# Changing an Antibody Fv Against a DUF4833 Domain Protein, One Step at a Time

## The target and its site

The target is a DUF4833 domain-containing protein from Sediminibacterium; the sequence used may be one domain of it.

Target sequence: MPTTMDPQDTFPVPTNIKNQLFYLQRTTNTNTVIYALNINDKGVLDESNPVKVFWIRYPEGGMQKDLNFIQKAFAYGTLSKKNKDGSFTIQLVAYKKKPFTLKKSPLDNTYKLYTLINNKEAEIKRVFIKIDPGGSLFSPNIAYVEMKGKEAISSKPIMERFKP

The binder is an antibody Fv, with one heavy and one light variable domain.

Starting heavy and light chains: VH: QVQLVQSGAEVKKPGSSVKVSCKASGGSSSLDSLAYSWVRQAPGQGLEWMGGIYSAIDLVNYAQKFQGRVTITADESTSTAYMELSSLRSEDTAVYYCARYAFFINGFVWGQGTTVTVSS VL: DIQMTQSPSSVSTSVGDRVTITCRASQDIDDNLAWYQQKPGKAPKLLIYDADKLESGVPSRFSGSGSGTDFTLTISTLQPEDFATYYCQQIDTPPYTFGGGTKVDIK

This is the structural model for those sequences.
């Protein structure tokens, strides 16, 4: 498989994160938001809150840190809804237009998070937000959002950049 | 400069209500999220948090002291937050500030304040 | 609610002096603390965010330190324009409570 690291991107890639679904990074610093399955010790998903979110603070030695209330409510938290077929619709609070589906993979029957990348169903692995100078405190100058993942069946790498 | 502009000063009678607006200058965000706080300051007193609104999760919370008398709303299409305080008393005389969450500094940017005077 | 205990409530001092203001949270708030300066008739102005990070345009004589429950704002060399009231605010968990304030008077 080709590397998923962008040649122009010096950001760290999270490793050894239990139950990781995807991670989110943005140009302002290397602090990384991890999205992971919220599964108890018996392997049972918390259906009221199926995705948990936390920092990996790479500038501070890579420590794991909770998000405070407003960081979740404004930017990095998720909203979830259980569907009739047992899957969950997951939305990022900051960009609800791009929903995700949490469901079991037909390949291995484990929960994975899916969205459309280039109009193809894909397992999301990374979201990157490129922020340019010239924005304001309330209205950042977002150059693009990049979504990287793997096609749901073929597992081929897939990537899309879009201006939100 | 990015600014929060609040509605003008008000003189109110006890028992009435006041509604203060807070409008952000600048375009709509490509993000779906707004977060505002309302804070007041009585003459010669400190700062007192009244409540906040978090549009992305449809949540409003209030300090216990104001529960039942304050209503905070927001209009995302106009980037305007509102605070309405009912059953006014003379001790509600204060400057009322809105503050909008600025994500990259993990903190708040403040409006200029709105003086509300409650007198008979 | 998280109580913020700020001290001293006031200080009289001279231009050129070092001023230290402390804030204690009733529970661990990590680094979710802001410091504000307020002059009479004006809205509070953000000086320090995330406990120790200086806001753009704020002079380097201002600094913040601390994490957890104990926090300090320091003005290393007081200037005439620093006459003001200073507040801490926790932004860890609503309600986002303030310290009682510290009035800095120049003698």
């Amino acid at each position: 498989m080709p590397t998923t690291m962008d040649p122009q991107d010096t950001f760290p890639v999270p490793t050894n994160i239990k139950n990781q679904l995807f991670y989110l990074q943005r140009t302002t610093n290397t602090n990384t938001v991890i999205y992971a399955l919220n599964i108890n010790d018996k392997g049972v998903l918390d259906e009221s809150n199926p995705v948990k979110v936390f920092w990996i603070r790479y500038p501070e030695g890579g420590m794991q840190k909770d998000l405070n209330f407003i960081q979740k409510a404004f930017a990095y938290g998720t909203l979830s809804k259980k569907n009739k077929d047992g899957s969950f619709t997951i939305q990022l609070v900051a960009y609800k237009k791009k929903p995700f589906t949490l469901k079991k993979s037909p390949l291995d029957n484990t929960y994975k998070l899916y969205t459309l990348i280039n109009n193809k169903e894909a397992e999301i692995k990374r979201v990157f937000i490129k922020i340019d100078p010239g924005g304001s405190l309330f209205s950042p100058n977002i150059a693009y959002v990049e979504m990287k993942g793997k096609e749901a069946i073929s597992s081929k790498p897939i990537m899309e950049r879009f201006k939100p | 400069q990015v600014q929060l502009v609040q509605s003008g000063a008000e003189v109110k009678k006890p028992g009435s209500s006041v509604k203060v607006s807070c409008k952000a200058s600048g375009g709509s965000s490509s993000l779906d999220s707004l977060a505002y706080s309302w804070v007041r300051q009585a003459p010669g007193q400190g700062l007192e948090w009244m409540g906040g609104i978090y549009s992305a999760i449809d949540l409003v919370n209030y300090a216990q002291k104001f529960q039942g008398r304050v209503t905070i709303t927001a209009d995302e299409s106009t980037s305007t937050a509102y605070m309405e305080l009912s059953s006014l008393r003379s001790e509600d005389t204060a400057v009322y500030y809105c503050a909008r969450y600025a994500f990259f500094i993990n903190g708040f940017v403040w409006g200029q304040g709105t003086t509300v005077t409650v007198s008979s | 609610d998280i109580q913020m205990t700020q001290s001293p409530s006031s200080v009289s001092t001279s231009v050129g002096d070092r001023v230290t203001i402390t804030c204690r949270a009733s529970q661990d708030i990590d680094d979710n603390l802001a410091w504000y300066q307020q002059k009479p008739g004006k809205a509070p102005k953000l000086l320090i965010y995330d406990a120790d990070k200086l806001e753009s345009g704020v002079p380097s004589r201002f600094s913040g330190s601390g994490s957890g429950t104990d926090f300090t704002l320091t003005i290393s060399t007081l200037q005439p324009e620093d006459f003001a009231t200073y507040y801490c605010q926790q932004i860890d968990t609503p309600p986002y409570t303030f310290g009682g304030g510290t009035k800095v008077d120049i003698k």

Residues are numbered sequentially along each chain shown, not by an antibody scheme. Every structure and every outcome here is computed; nothing has been measured.

The site centers on a target helix running from F69 to Y76. Beside it lie strand residues such as R57, K65, I129 and I131, and two loops, V93 to K97 and S136 to P140. It is largely greasy and aromatic, with basic patches at R57, K65 and K96 and an acidic residue at E60. In the starting model, the heavy chain covers the helix and both loops, while the light chain reaches F69, I70, N68 and the charged strand residues.

Each step below is compared with the incumbent, the best design so far. Try answering each question before reading on.

## Step 1: heavy S28->V and heavy D32->S

So if I introduce heavy S28->V and heavy D32->S, both in CDR-H1, does binding go down?

Prediction: no, it holds steady, and the incumbent stays. At 28, serine and valine alike only graze target S139. At 32, the aspartate hydrogen-bonds to the backbone of target A94 and K96, while the serine merely brushes A94. The contacts don't explain why losing those bonds costs so little.

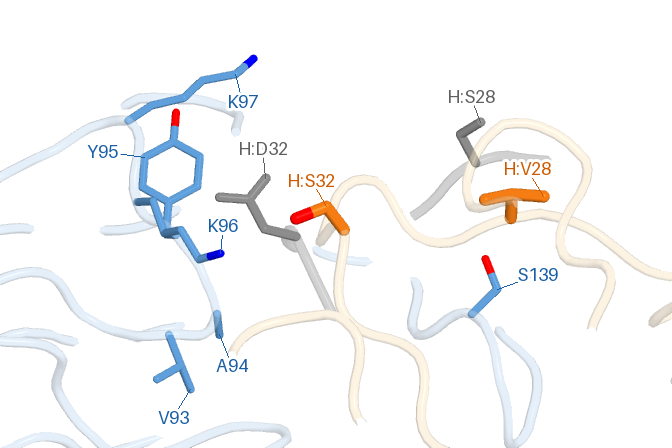
Close-up of heavy D32->S and S28->V, old side chains gray and new ones orange, with target V93, A94, Y95, K96, K97 and S139 in blue. In every panel, a dashed line is a polar contact in that particular model; a bond that most other predictions lack is treated as absent in the text.

## Step 2: heavy G27->R and heavy R100->S

Would the binder bind better or worse after heavy G27->R in CDR-H1 and heavy R100->S in CDR-H3?

Prediction: worse, so the incumbent stays. Arginine at 27 adds only a light touch on target F138 to the glancing contact with S139 that glycine had. Serine at 100 still rests on F138, but it is much smaller than arginine and probably covers less of that ring. A new salt bridge from light K53 to target E60 does not rescue the pair, and the two substitutions cannot be separated.

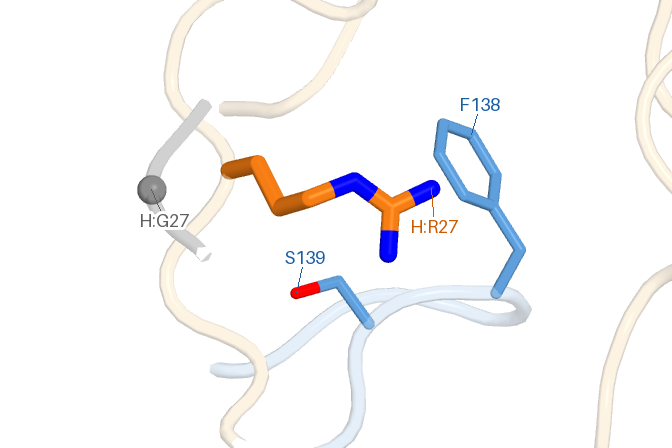
Close-up of heavy G27->R, with target F138 and S139.

## Step 3: heavy N61->Y and heavy R100->F

Does combining heavy N61->Y in CDR-H2 with heavy R100->F in CDR-H3 impair binding of this binder to the target?

Prediction: yes, binding is impaired, and the incumbent stays. Position 61 has no steady target contact with either residue. At 100, phenylalanine lies against target F138 just as arginine does. Nearby, heavy F103 gives up target Y76 and picks up P140. The contacts give no clear reason for the loss, though an aromatic pairing at F138 is evidently not enough to prevent it.

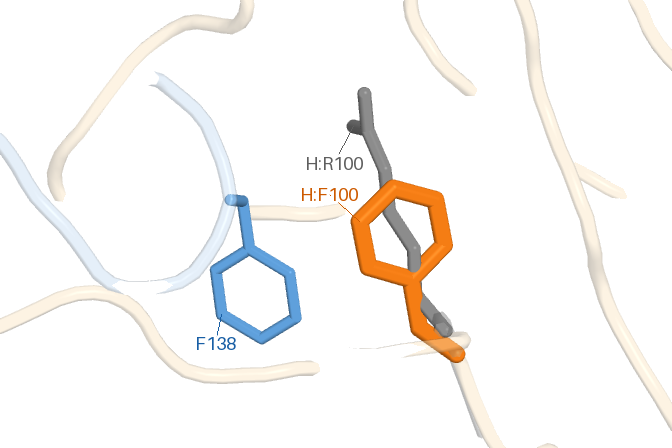
Close-up of heavy R100->F, with target F138.

## Step 4: heavy L34->Q and light D92->E

So if I introduce heavy L34->Q in CDR-H1 and light D92->E in CDR-L3, does binding go down?

Prediction: no, it stays about level, and the incumbent is kept. Heavy 34 just grazes target F74 before and after. Light 92 bonds to target F69 backbone to backbone, and glutamate keeps that bond. Both acids carry the same charge, so the swap is probably a mild one. Light D31 also gains a salt bridge with target R57, without a visible benefit in the ranking.

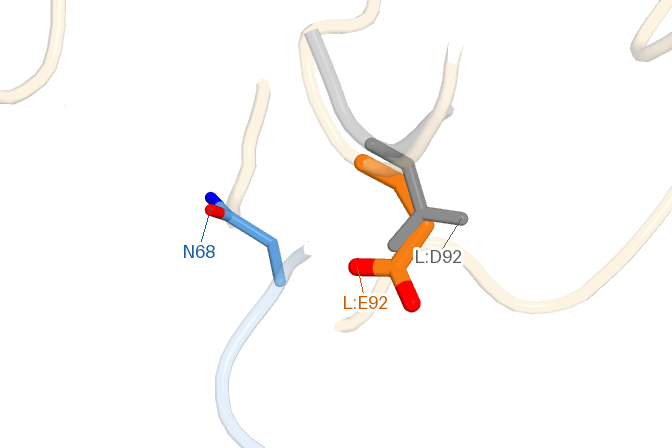
Close-up of light D92->E, with target N68.

## Step 5: heavy D32->M and heavy R100->I

Would the binder bind better or worse after heavy D32->M in CDR-H1 and heavy R100->I in CDR-H3?

Prediction: far worse, and the incumbent stays. Methionine at 32 has no steady contact, where aspartate bonds to the loop at target A94 and K96. Isoleucine at 100 still touches target F138. Heavy S33 loses its contacts with F74, and heavy L4 loses F138. Methionine cannot replace the charged side chain's bond to K96, which may contribute, but Step 1 shows that losing it need not be costly.

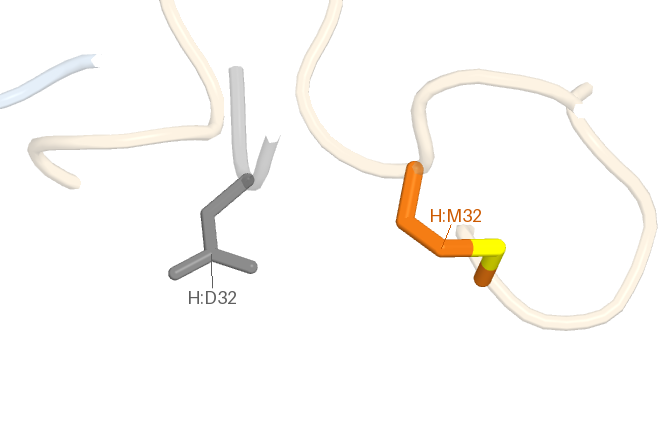
Close-up of heavy D32->M, with the old binder laid onto the new pose and no target residue close enough to be drawn.

## Step 6: heavy A35->T and heavy I57->P

Does the pair heavy A35->T, in CDR-H1, and heavy I57->P, in CDR-H2, impair binding of this binder to the target?

Prediction: yes, severely, and the incumbent stays. In the incumbent, A35 sits against target I70, and I57 fills in against A73 and V93. With both changed, the model no longer places the binder reliably, so there are no new contacts to read. Proline restricts the backbone, which may disturb CDR-H2, but threonine's added bulk and polarity could matter too.

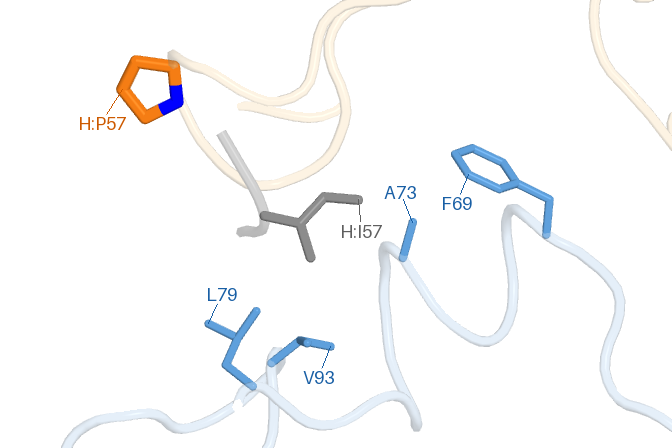
Close-up of heavy I57->P, with the variant laid onto the earlier design's pose and target F69, A73, L79 and V93 shown.

## Step 7: heavy L31->D and heavy R100->K

So if I introduce heavy L31->D in CDR-H1 and heavy R100->K in CDR-H3, does binding go down?

Prediction: yes, it drops a long way, and the incumbent stays. L31 lightly touches target A94 and I142, and R100 rests on F138. The altered binder has no trustworthy modelled placement. Aspartate puts a charge beside greasy neighbors, a likely penalty, whereas lysine keeps arginine's positive charge. Still, the pair was tested only together.

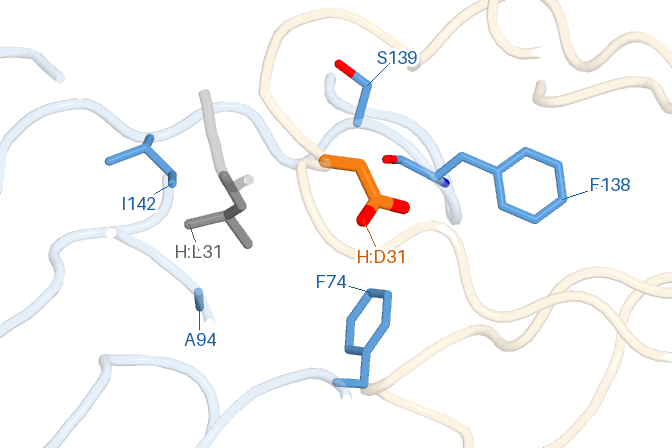
Close-up of heavy L31->D, with the variant laid onto the earlier design's pose and target F74, A94, F138, S139 and I142 shown.

## Step 8: heavy A56->W and heavy F104->N

Would the binder bind better or worse after heavy A56->W in CDR-H2 and heavy F104->N in CDR-H3?

Prediction: far worse, so the incumbent stays. A56 nestles against target V93, and its backbone bonds to K96. F104 reaches T28, I131 and P140. Neither replacement has a dependable modelled position. Tryptophan is far bulkier than alanine, and asparagine is polar where phenylalanine met mostly greasy surface; either mismatch could be responsible.

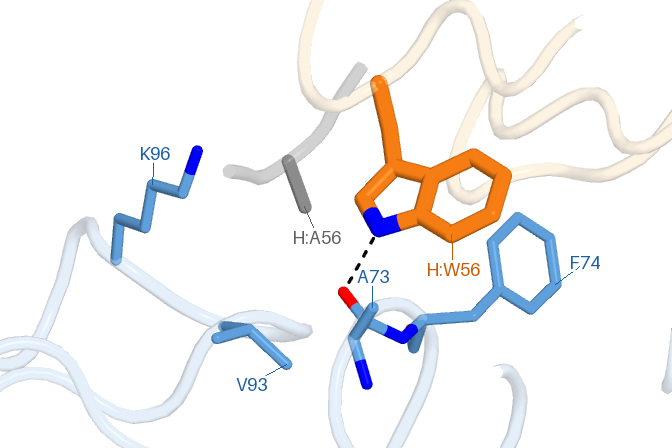
Close-up of heavy A56->W, with target A73, F74, V93 and K96.

## Step 9: heavy S30->P and heavy F103->R

Does introducing heavy S30->P in CDR-H1 and heavy F103->R in CDR-H3 impair binding of this binder to the target?

Prediction: no, it improves binding, and both substitutions carry forward in a new incumbent. Proline at 30 stays against target P164, as serine did. Arginine at 103 keeps F74 and A75 but gives up phenylalanine's contact with Y76. Heavy L31 now settles against I142. Arginine's long side chain can plausibly cover the helix as phenylalanine did, but the gain belongs to the pair.

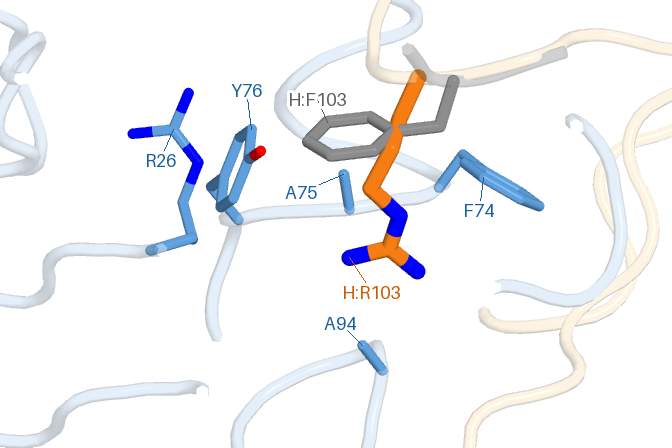
Close-up of heavy F103->R, with target R26, F74, A75, Y76 and A94.

## Step 10: heavy L31->F and heavy A102->P

So if I introduce heavy L31->F in CDR-H1 and heavy A102->P in CDR-H3, does binding go down?

Prediction: no, it goes up, and both substitutions join the incumbent. L31 lies against target Y95 and I142; phenylalanine covers A94 and I142. At 102, alanine's faint touch on L137 and F138 becomes firmer contact with proline. R103 also gains a hydrogen bond to the backbone of F74, while heavy S33 and A35 lose contacts with the helix. The larger nonpolar side chains probably suit these greasy loops, though their shares are unknown.

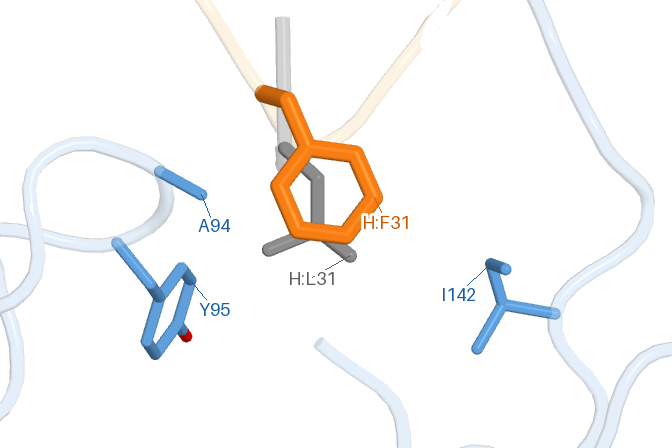
Close-up of heavy L31->F, with target A94, Y95 and I142.

## Step 11: heavy Y101->A and light D31->N

Would the binder bind better or worse after heavy Y101->A in CDR-H3 and light D31->N in CDR-L1?

Prediction: worse, and the incumbent stays. Y101 lies against target I70 and F74; alanine only skims F74 and F138. Light D31 forms salt bridges with R57 and K65 despite sitting near the like-charged E60, while asparagine just brushes R57. Light D30 picks up a salt bridge with R57. Losing the large aromatic ring is a plausible cause, but this pair does not prove it.

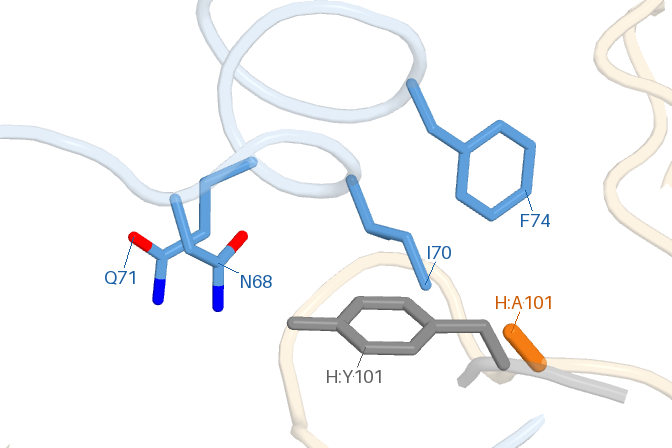
Close-up of heavy Y101->A, with target N68, I70, Q71 and F74.

## Step 12: heavy R100->F and light Y96->M

Does making heavy R100->F in CDR-H3 together with light Y96->M in CDR-L3 impair binding of this binder to the target?

Prediction: yes, binding is impaired, and the incumbent stays. Phenylalanine at 100 touches target L137 as well as F138, and methionine at light 96 still meets I70. Around them, heavy P102 loses F138 and heavy G27 loses its backbone bond to S139. These shifts may offset the added contact, but the cause remains unclear.

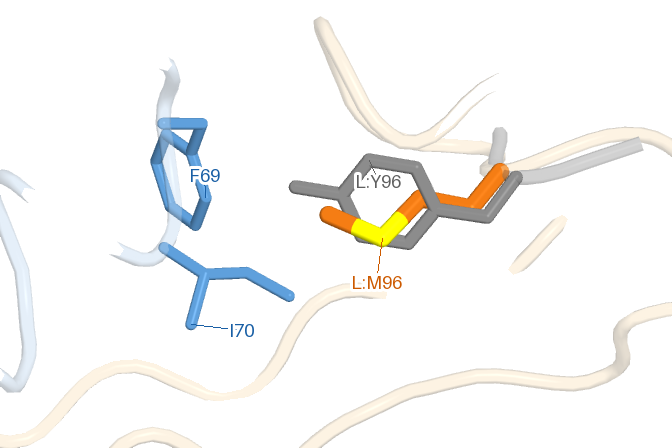
Close-up of light Y96->M, with target F69 and I70.

## Step 13: heavy S33->G and light D31->N

So if I introduce heavy S33->G in CDR-H1 and light D31->N in CDR-L1, does binding go down?

Prediction: no, it goes up, and both substitutions enter the incumbent. Heavy 33 has only slight contact either way: serine with target F74 and V93, glycine with F74. Light D31 gives up its salt bridges with R57 and K65, and asparagine hydrogen-bonds to R57. Heavy D32 regains its bonds to A94 and K96. Removing a negative charge near E60 may help, but the glycine arrived at the same time.

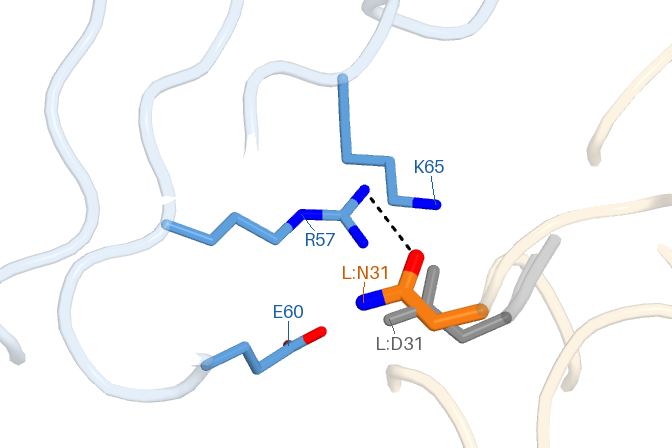
Close-up of light D31->N, with target R57, E60 and K65.

## Step 14: heavy N61->S and heavy F104->I

Would the binder bind better or worse after heavy N61->S in CDR-H2 and heavy F104->I in CDR-H3?

Prediction: far worse, and the incumbent stays. N61 only skims target F69, while F104 is buried among R26, I129, I131 and P140. The changed binder has no reliable modelled placement. Isoleucine is greasy but smaller than phenylalanine and not aromatic, so it may fill this spot poorly; the serine change clouds the verdict.

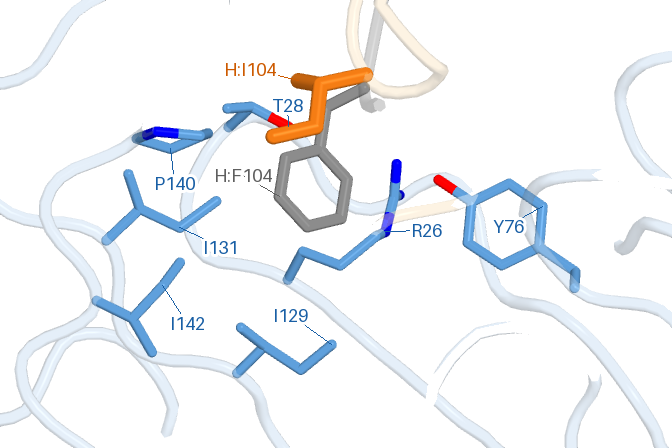
Close-up of heavy F104->I, with the variant laid onto the earlier design's pose and target R26, T28, Y76, I129, I131, P140 and I142 shown.

## The best design

The best design is the incumbent from Step 13, predicted to bind far better than the start. It carries heavy S30->P, L31->F, S33->G, A102->P and F103->R, plus light D31->N.

Final heavy and light chains: VH: QVQLVQSGAEVKKPGSSVKVSCKASGGSSPFDGLAYSWVRQAPGQGLEWMGGIYSAIDLVNYAQKFQGRVTITADESTSTAYMELSSLRSEDTAVYYCARYPRFINGFVWGQGTTVTVSS VL: DIQMTQSPSSVSTSVGDRVTITCRASQDIDNNLAWYQQKPGKAPKLLIYDADKLESGVPSRFSGSGSGTDFTLTISTLQPEDFATYYCQQIDTPPYTFGGGTKVDIK

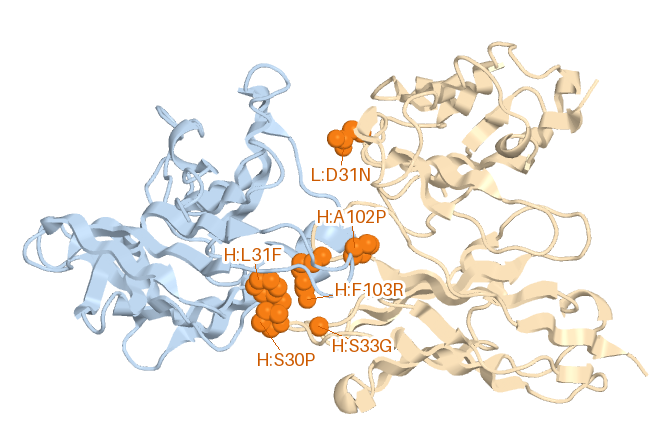
The whole final complex, target pale blue and binder pale orange, with the side chains that differ from the start as orange spheres.

## What this target wants from a binder

The predictions favor a heavy chain that covers the helix and both loops with well-sized, mostly nonpolar side chains. Heavy F104 is the clearest anchor to preserve: both replacements, one polar and one greasy, come with severe predicted losses, though each had a partner. Heavy Y101 also appears worth keeping as a large aromatic against I70 and F74.

In CDR-H1, position 31 favors a large nonpolar residue near A94 and I142, and an acid there looks risky. Aspartate at 32 makes attractive bonds to the A94 to K96 loop, yet serine was tolerated, so it is useful rather than proven essential. In CDR-H2, a small residue at 56 and isoleucine at 57 are the safer choices; tryptophan and proline there accompany large losses.

In CDR-H3, proline at 102 and arginine at 103 belong to the best design. Arginine at 100 is worth leaving alone: serine, phenylalanine, isoleucine and lysine all appear in losing pairs, although none was tested by itself.

On the light chain, polar or acidic residues at 30 to 32 suit R57, K65 and N68. Asparagine at 31 appears in both a losing and a winning pair, so its effect depends on its partner or on the surrounding design. More salt bridges alone do not guarantee a better prediction.